# Fitting a helix to a DUF4082 domain

The surface this binder covers is a stretch of beta strands, rich in aromatic and other greasy side chains and bordered by loops that carry polar groups. It belongs to a DUF4082 domain-containing protein from Ferruginibacter.

The target sequence: MKKIALSVTAALLLTSFFSCKKETGKPPAVIPVQQGAVEQLIKEADPTAASDGQTYELGVAFKSAVKGNIQTLKLHLPQSGEYRVTLWKVTDQSIIAGNQLACTHADGWKDSLVVNIPIDANTPYILSVNTKVFYYFNGSSTTFPFTKGDITLTGYAGKISREQLFPDLPLSQTPAGFVDFTFQPMQ

The starting design, a 67-residue minibinder: MDEEFEIIEGMTPRQALGFARILAVLAGVPPEEVREVAEAFEKGDPSFLRRLRRLFRLIRRFIRRRR

Predicted complex (target, then binder):
């Protein structure tokens, strides 16, 4: 039985010019990602959910001892939905980044958005969420500054606003609207 | 719970006061207004709920005026 060999392929050895030699062996990052400091700060609190129909910009003020990247953004809100999360530079109130983040669980920090936002050492930032519904603590004595790893939480802030506006009013005695992040030092 | 304000339905008095503290800061209500209501709560003053309702009305007025 002839199997036909269409020997039309005097197949040159043209193969492999495009060798997909993927660069491997890139050293893994040896600097571990630091878990969220807001989650640690509020770990033992019993939050109360609130809404009054207004929209709020609510967030945590912080700085890092070293340069690095915010790796993930996290929410702890009483209602599922999509929320605008904004990173602000405090000194000039400028927007560094804005992201939409889904919250699919009202009862925890289960959702995260992978980002890669560089931040400078010893530079004050606010990370805020825009929301109508939020958790707060009742009569809590939250202590600022609070340090975890390289991140120091310096306070809480808020504003009544639907618009993306810098949250300039201090809530450090009554933190509300919980947003967090993970951090990977660069050096 | 006998509050007439929808925003505090289902809240305990302590929870409602905590919410009012946050709103007062954000609305720009003078701190002494909140302090008076908080003091009435701590003392168990029977006027506490009336003062709390008045505080929420004041907060709404400040918000409506855009501060």
């Amino acid at each position: 039985m002839k199997k036909i060999a269409l020997s039309v392929t005097a197949a040159l050895l043209l193969t492999s010019f495009f060798s997909c030699k993927k660069e491997t062996g890139k050293p893994p990052a040896v600097i571990p990602v630091q878990q969220g400091a807001v989650e640690q700060l509020i770990k033992e609190a019993d939050p109360t959910a609130a809404s009054d129909g207004q929209t709020y910009e609510l967030g945590v003020a912080f700085k890092s001892a070293v340069k690095g990247n915010i790796q993930t953004l996290k929410l702890h809100l009483p209602q599922s939905g999509e929320y605008r999360v904004t990173l602000w530079k405090v000194t000039d109130q400028s927007i560094i980044a804005g992201n939409q983040l889904a919250c699919t669980h009202a009862d925890g920090w289960k959702d995260s958005l992978v980002v890669n936002i560089p931040i400078d050492a010893n530079t004050p930032y606010i990370l805020s969420v825009n929301t109508k519904v939020f958790y707060y603590f009742n009569g809590s004595s939250t202590t600022f500054p609070f340090t975890k790893g390289d991140i120091t939480l310096t306070g809480y802030a808020g504003k009544i606003s639907r618009e993306q506006l810098f949250p300039d009013l201090p809530l450090s005695q009554t933190p509300a609207g919980f947003v967090d992040f993970t951090f990977q030092p660069m050096q | 719970m006998d509050e007439e304000f929808e925003i505090i339905e289902g809240m305990t008095p302590r929870q409602a006061l905590g919410f009012a503290r946050i709103l007062a800061v954000l609305a720009g209500v003078p701190p002494e207004e909140v302090r008076e209501v908080a003091e009435a709560f701590e003392k168990g003053d029977p006027s506490f709920l009336r003062r709390l309702r008045r505080l929420f009305r004041l907060i709404r007025r400040f918000i409506r005026r855009r501060r």

Helix 1 of the binder lies across this surface, with further contacts from the loop before it and from helix 3. Every structure and every change in binding described here is computed, and none is measured.

## The middle of helix 1

Binder Ile22 rests against target Phe134, Tyr136, Thr174 and Ala176. Leu26 nestles among target Tyr56, Gly158, Ile160, Leu169 and Leu171, and Ile63 reaches Ile160 from helix 3. Are Ile22 to His, Leu26 to Ala and Ile63 to Ala positive, negative or neutral for affinity?

Strongly negative, the prediction says, and no reliable binding mode emerges. The alanines remove hydrophobic bulk and histidine brings polarity to a greasy spot, so any of them could contribute.

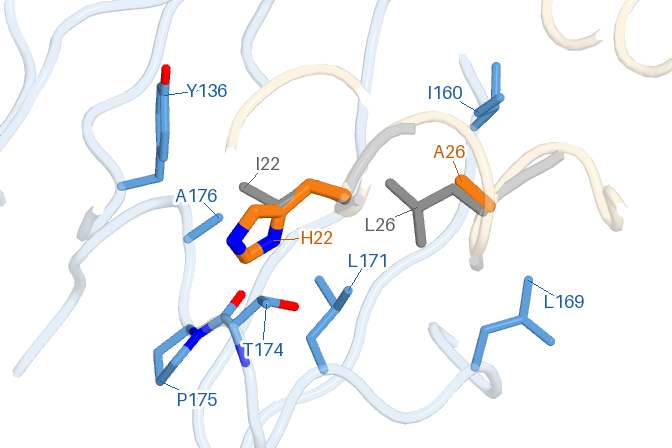
Ile22 to His and Leu26 to Ala, laid onto the earlier pose near target Tyr136, Ile160 and Leu171, with old side chains gray, new ones orange and target residues blue. These views use one predicted model apiece and draw its polar contacts as dashes; some don't hold up in repeat predictions, and the text doesn't count them.

Binder Gly18 grazes target Tyr136 and Asn138, Phe19 lies against Ala50, Ser51, Asp52, Phe134 and Tyr136, and Ala27, next to Leu26, skims Ile160. If the design acquires Gly18 to Met, Phe19 to Tyr, Leu26 to Lys and Ala27 to Lys, which way does binding move?

Far downward, most likely, with no dependable placement on the target. Burying a lysine charge in Leu26's hydrophobic niche is one plausible cost.

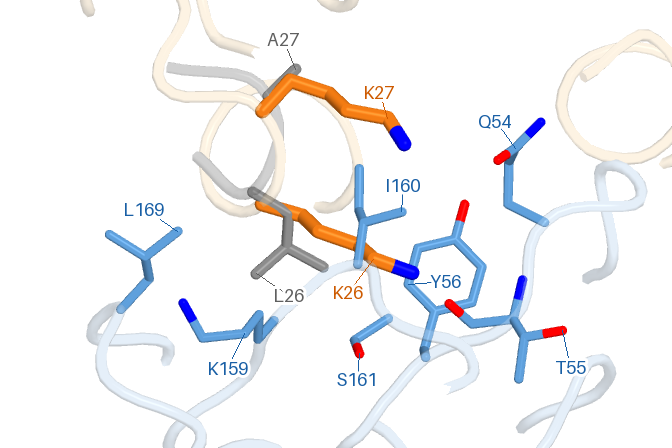
Leu26 to Lys and Ala27 to Lys, laid onto the earlier pose near target Tyr56, Ile160 and Leu169.

Binder Gln15 touches target Thr48 and Asn138 and makes a backbone hydrogen bond with Tyr136. Leu23, beside Ile22, leans on target Tyr56, while Arg60 has no lasting partner. After Gln15 to Thr, Ile22 to Leu, Leu23 to Tyr and Arg60 to Gln, how well does it bind?

Much less well, by prediction, and its position is uncertain. Threonine may lack glutamine's reach, and tyrosine may crowd the space at 23.

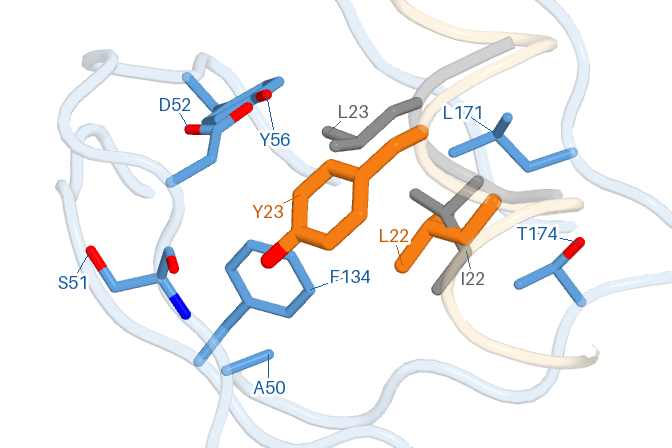
Ile22 to Leu and Leu23 to Tyr, with target Asp52, Tyr56 and Phe134.

Binder Phe19 and Ile22 share target Phe134 and Tyr136, Leu26 sits by Tyr56, and terminal Arg67 brushes Leu169. How do Phe19 to Gln, Ile22 to Phe, Leu26 to Val and Arg67 to Met rate?

Heavily negative for predicted affinity, with no convincing complex. Losing the ring at 19, adding one at 22 and shortening 26 probably spoil the fit between them.

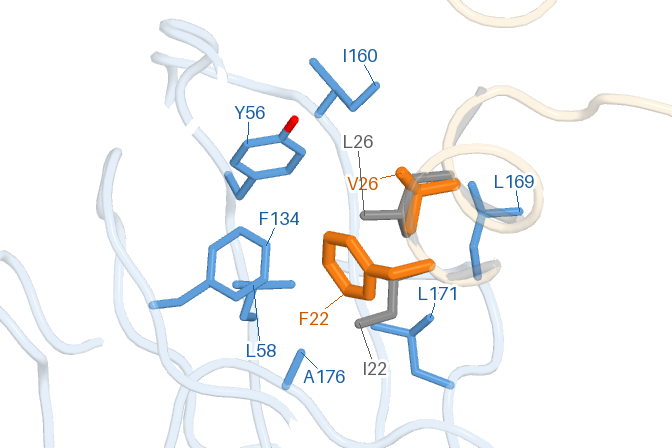
Ile22 to Phe and Leu26 to Val, laid onto the earlier pose near target Tyr56, Phe134 and Ile160.

Binder Ala16 only just reaches target Tyr136, while Leu23 and Leu26 both meet Tyr56. Where do Ala16 to Ile, Leu23 to Trp and Leu26 to Met take binding?

Sharply downward in the model, which cannot settle on a pose. All the new residues are hydrophobic, suggesting that shape matters as well as greasiness.

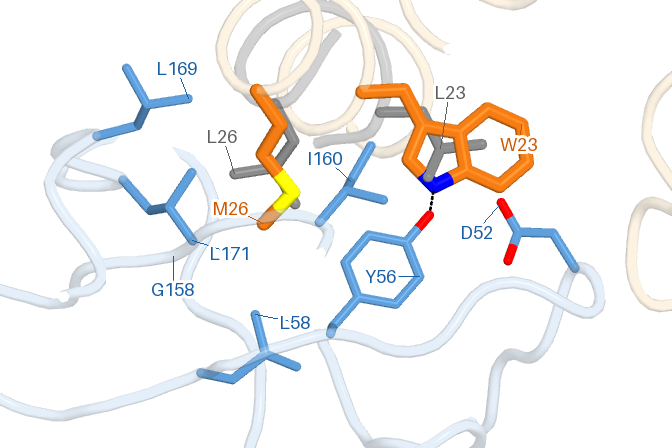
Leu23 to Trp and Leu26 to Met, with target Asp52, Tyr56 and Ile160.

## The rim and the ends of the helices

Binder Arg14 touches target Asn138 and shares a backbone hydrogen bond with it. Val25 meets target Leu171, Arg66 has no regular contact, and Arg67 brushes Leu169. How well does the binder hold after Arg14 to Asp, Val25 to Thr, Arg66 to Met and Arg67 to Gln?

Probably better than before, and all four edits carry forward into the best design so far. Asp14 keeps the backbone bond and adds another hydrogen bond to target Asn138. Thr25, shaped like valine, stays on Leu171, while Met66 settles against Ile160 and Gln67 hydrogen bonds to Gln54. The edits seem to match rim chemistry while preserving the central residues, though none can be credited alone.

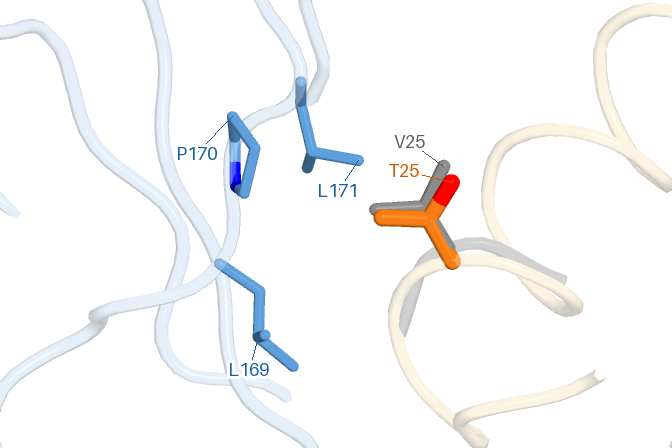
Val25 to Thr, with target Leu169, Pro170 and Leu171.

In this design, binder Gln15 hydrogen bonds to target Thr48 as well as Tyr136, Ala16 grazes Tyr136, and Glu4 and Ile7 have no steady partners. Are Glu4 to Ser, Ile7 to Leu, Gln15 to Phe and Ala16 to Leu a gain, a loss or neither?

A predicted loss. Phe15 lies against target Thr48 and Tyr136 and keeps the backbone bond, but its ring cannot hydrogen bond to Thr48, which may be the cost. The other new side chains make only glancing contact.

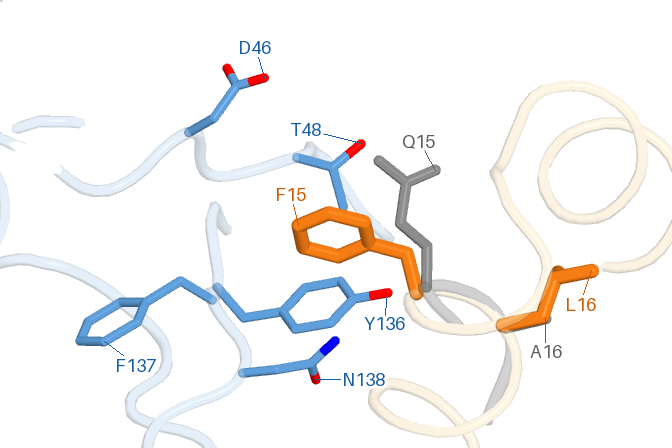
Gln15 to Phe and Ala16 to Leu, with target Thr48, Tyr136 and Asn138.

Along helix 1, Gln15 bonds to target Thr48, Ile22 covers Phe134, Tyr136, Leu171 and Thr174, Leu23 meets Asp52 and Tyr56, and Leu26 fills its niche. Which direction follows from Gln15 to Trp, Ile22 to Pro, Leu23 to Phe and Leu26 to Phe?

A steep fall is predicted, without a trustworthy pose. Proline tends to break helices, and the large rings may be hard to accommodate.

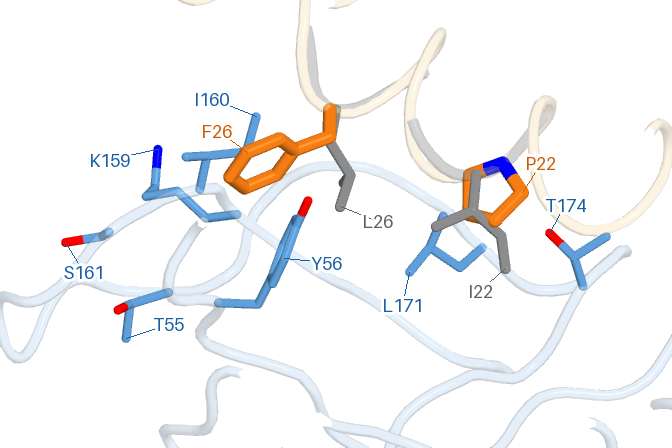
Ile22 to Pro and Leu26 to Phe, laid onto the earlier pose near target Tyr56, Ile160 and Leu171.

With binder Gln15 on target Thr48, Leu23 on Asp52 and Tyr56, and Thr25 on Leu171, how does binding fare after Gln15 to Arg, Leu23 to Ala and Thr25 to Leu?

Probably far less well. Arg15 gains a salt bridge to target Asp46 but forfeits the Thr48 hydrogen bond. Leu25 keeps Leu171, Ala23 hardly reaches its neighbours, and binder Gln67 loses its bond to target Gln54. The salt bridge apparently cannot repay these losses.

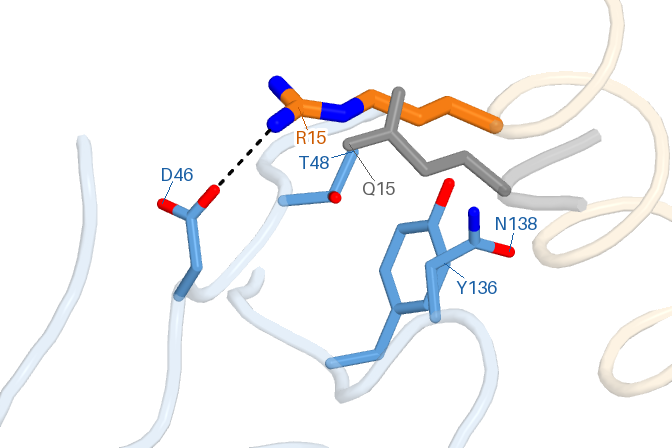
Gln15 to Arg, with target Asp46, Thr48, Tyr136 and Asn138.

Binder Asp14 bonds to target Asn138, Ile22 sits on Phe134 and Tyr136, and Ile63 and Met66 share Ile160. What is the verdict on Asp14 to Val, Ile22 to Leu, Ile63 to Val and Met66 to Gly?

Negative for affinity, most likely. Leu22 and Val63 retain the old contacts, and Leu22 adds target Ala176, but Val14 and Gly66 let go. Binder Leu23 also slips off target Tyr56, and Leu26 off Leu169, so the loss may be spread across the interface.

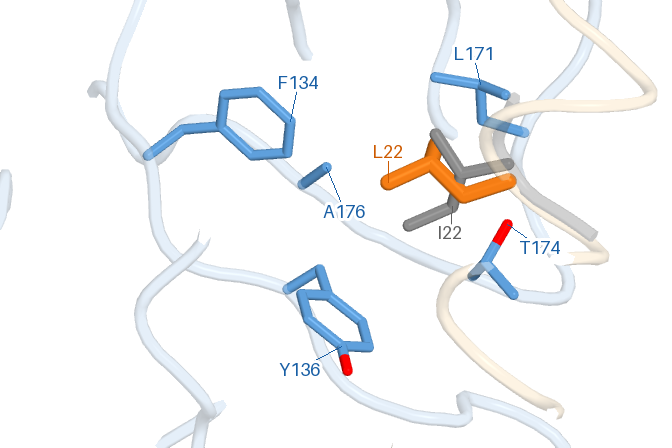
Ile22 to Leu, with target Phe134, Tyr136, Leu171 and Ala176.

## The opening loop and the start of helix 1

Binder Asp14 holds target Asn138, and Gly18 skims Tyr136, Asn138 and Thr174. Neither Ile7 nor Leu49, in helix 3, stays in contact. Does binding move with Ile7 to Ala, Asp14 to Lys, Gly18 to Thr and Leu49 to Arg?

It is predicted to stay about level, and the edits are not kept. Lys14 touches target Asn138 without the hydrogen bonds, and binder Ile22 loses Phe134. Thr18 presses against the residues glycine only skimmed, perhaps offsetting those losses.

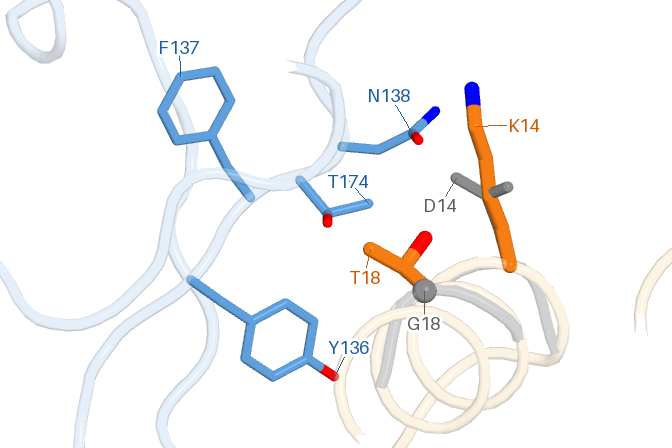
Asp14 to Lys and Gly18 to Thr, with target Tyr136, Asn138 and Thr174.

Binder Ile7 is free, Met11 rests on target Thr48 and Tyr136, Asp14 bonds to Asn138, and Leu26 sits between Tyr56 and Leu171. How well does it bind after Ile7 to Asn, Met11 to Val, Asp14 to Leu and Leu26 to Ser?

Far less well, in all likelihood, with no clear docking position. A small, polar serine would leave the niche at 26 largely empty, though the other edits may add to the damage.

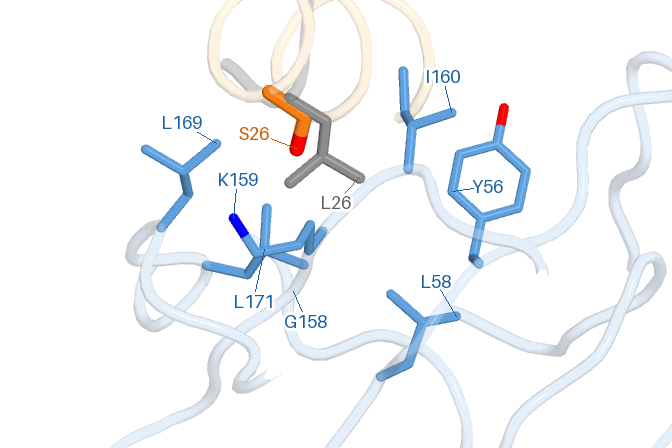
Leu26 to Ser, laid onto the earlier pose near target Tyr56, Ile160, Leu169 and Leu171.

Binder Glu4, Phe5 and Ile8, all in the opening loop, have no sustained contact with the target. Are Glu4 to Asp, Phe5 to Leu and Ile8 to Val positive, negative or neutral?

Positive for predicted affinity, and they join the best design so far. The new residues make no steady contact either. Binder Phe19 picks up target Ser51 while Met11 leaves Tyr136, but similar shifts appear in designs that fare worse, so the contacts do not explain the gain.

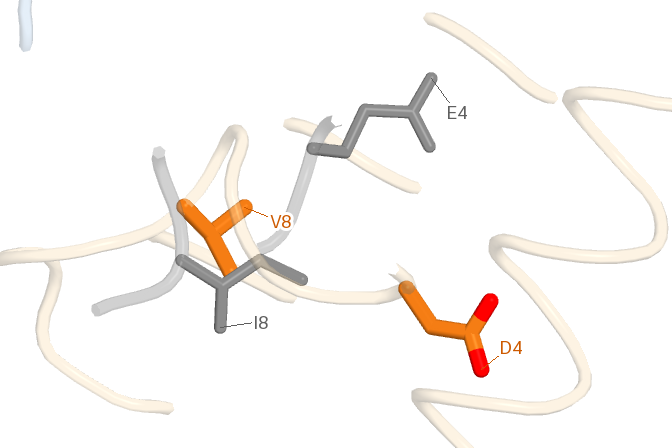
Glu4 to Asp and Ile8 to Val, with the old binder laid onto the new pose and no target residue near enough to draw.

## The aromatic patch and its neighbours

Binder Met11 now lies on target Thr48 and Ala50, Ile22 on Phe134, Tyr136, Leu171 and Thr174, and Ile63 on Gln54 and Ile160. Which way do Met11 to Glu, Ile22 to Val and Ile63 to Met push binding?

A long way down, by prediction. Glu11 disengages, and binder Ile7 loses a contact with target Asp52. Val22 trades Leu171 for Ala176, and Met63 gives up Gln54. Putting a charge in place of methionine may loosen the loop.

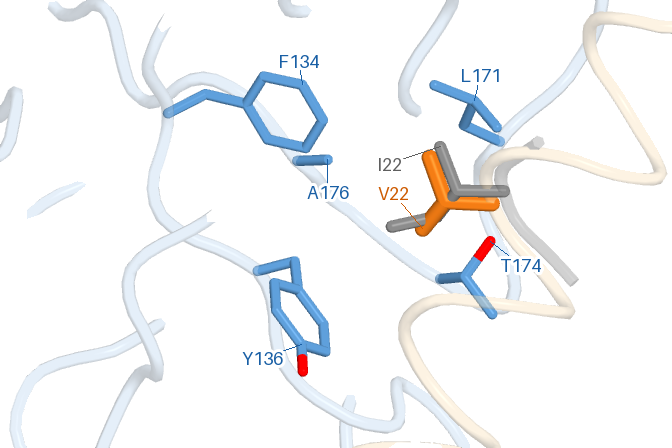
Ile22 to Val, with target Phe134, Tyr136, Leu171 and Ala176.

Binder Ile22 spans the target's aromatic pair, Phe134 and Tyr136, while Ile63 and Met66 flank Ile160. How strong is binding after Ile22 to Met, Ile63 to Met and Met66 to Arg?

Probably weaker than before. Met22 reaches target Leu58 and Ala176 but leaves Tyr136. Met63 again misses Gln54, Arg66 only grazes Ile160, and binder Gln67 loses its hydrogen bond. A looser hold by helix 3 may be part of the reason.

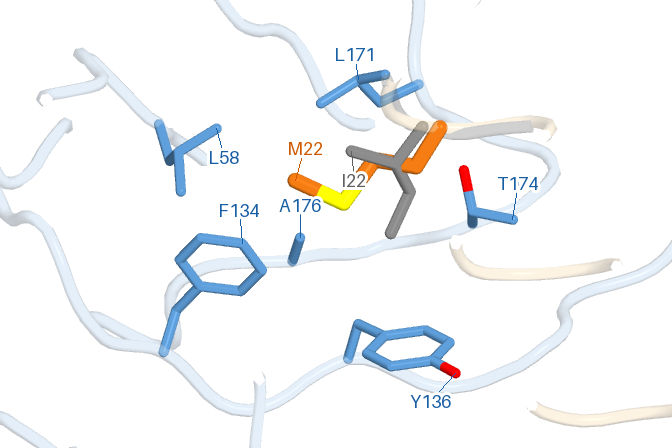
Ile22 to Met, with target Leu58, Phe134, Tyr136 and Ala176.

Binder Gln15 bonds to target Thr48, Leu23 and Leu26 share Tyr56, and Met66 touches Ile160. How should we rate Gln15 to His, Leu23 to Ile, Leu26 to Phe and Met66 to Phe?

Strongly negative for modelled affinity. His15 preserves the hydrogen bonds, and Phe26 even adds target Leu58. However, Ile23 loses Tyr56 and Phe66 leaves Ile160, while binder Met11 and Arg21 drop Thr48 and Thr174. The bigger ring at 26 may disturb how the helix sits.

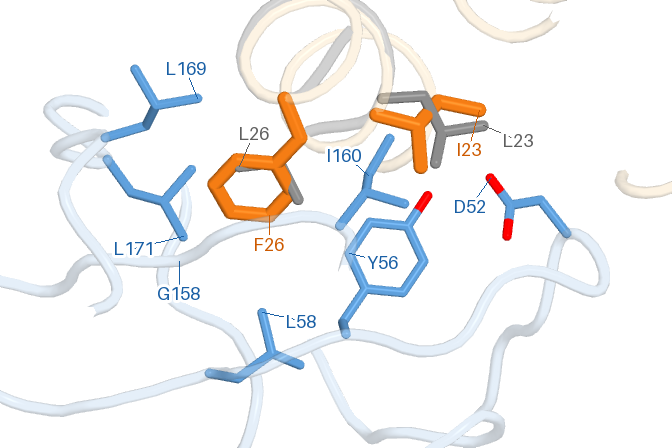
Leu23 to Ile and Leu26 to Phe, with target Tyr56, Leu58 and Ile160.

Binder Thr25 and Leu26 both touch target Leu171, and Gln15 reaches Thr48. Where does binding go with Gln15 to Asn, Thr25 to Phe and Leu26 to Met?

Far downward, most likely, and the model finds no firm arrangement. Asparagine may fall short of target Thr48, while the other edits reshape a close hydrophobic fit.

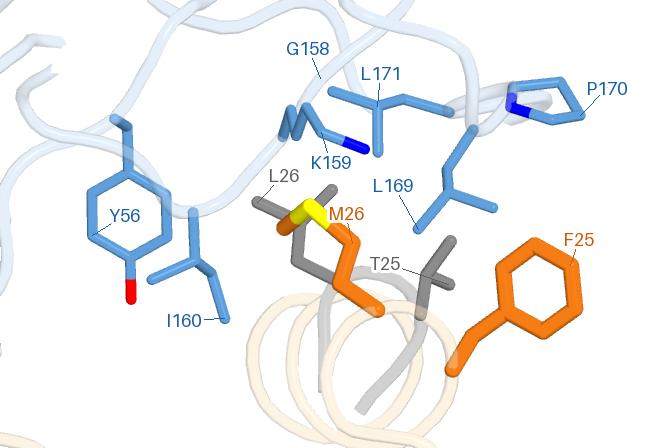
Thr25 to Phe and Leu26 to Met, with target Tyr56, Leu169 and Leu171.

Binder Phe19 and Ile22 cover target Phe134 and Tyr136, Leu23 meets Asp52 and Tyr56, and Ala27 skims Ile160. How well does it bind after Phe19 to Leu, Ile22 to Tyr, Leu23 to Lys and Ala27 to Val?

Much less well, the prediction says, again without a credible pose. Lysine might suit target Asp52, but the altered sizes at 19 and 22 could upset the fit on the aromatic pair.

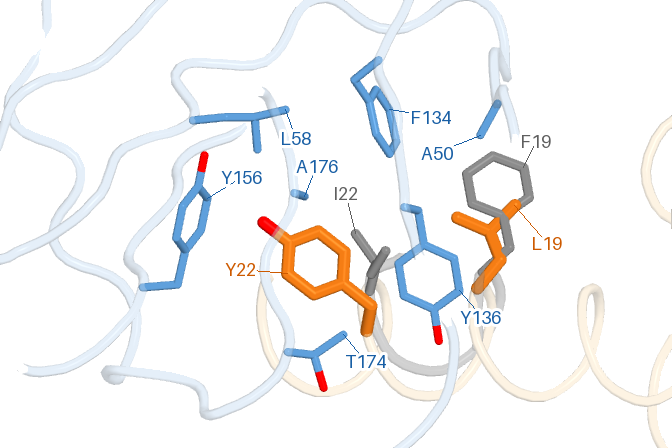
Phe19 to Leu and Ile22 to Tyr, laid out with target Ala50, Phe134 and Tyr136.

## What this target wants

The best design overall combines Arg14 to Asp, Val25 to Thr, Arg66 to Met and Arg67 to Gln with Glu4 to Asp, Phe5 to Leu and Ile8 to Val. It is predicted to bind far better than the start, with a confidently modelled interface.

Its sequence: MDEDLEIVEGMTPDQALGFARILATLAGVPPEEVREVAEAFEKGDPSFLRRLRRLFRLIRRFIRRMQ

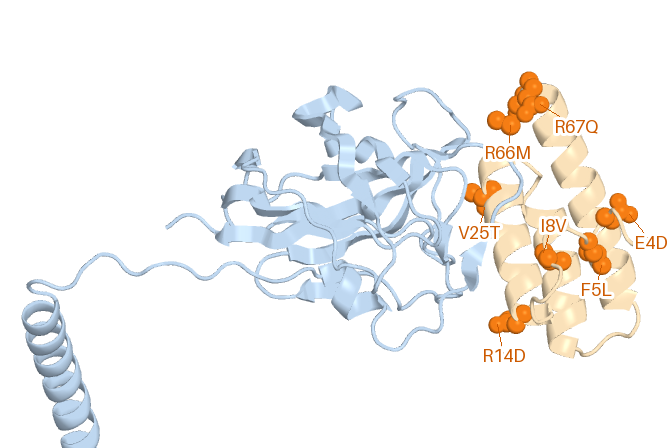
The final complex, with the target pale blue, the binder pale orange and side chains that differ from the start as orange spheres.

The predictions favor a closely fitted hydrophobic face on helix 1: Phe19 and Ile22 over target Phe134 and Tyr136, Leu23 against Tyr56, and Leu26 in the niche by Ile160, Leu169 and Leu171. Every design that alters this face scores a predicted loss, although edits always come in groups, so individual blame is uncertain.

Around that face, they favor hydrogen bonding from binder Gln15 to target Thr48 and from Gln67 to Gln54. Asp14 suits target Asn138, though a design with lysine there holds level. Binder Met11 by target Ala50, Thr25 on Leu171, and Ile63 and Met66 on Ile160 extend the packing.

They disfavor shrinking the central side chains, enlarging them with rings, or replacing them with charges or proline. An extra contact or salt bridge is a poor trade in these models when the existing fit suffers.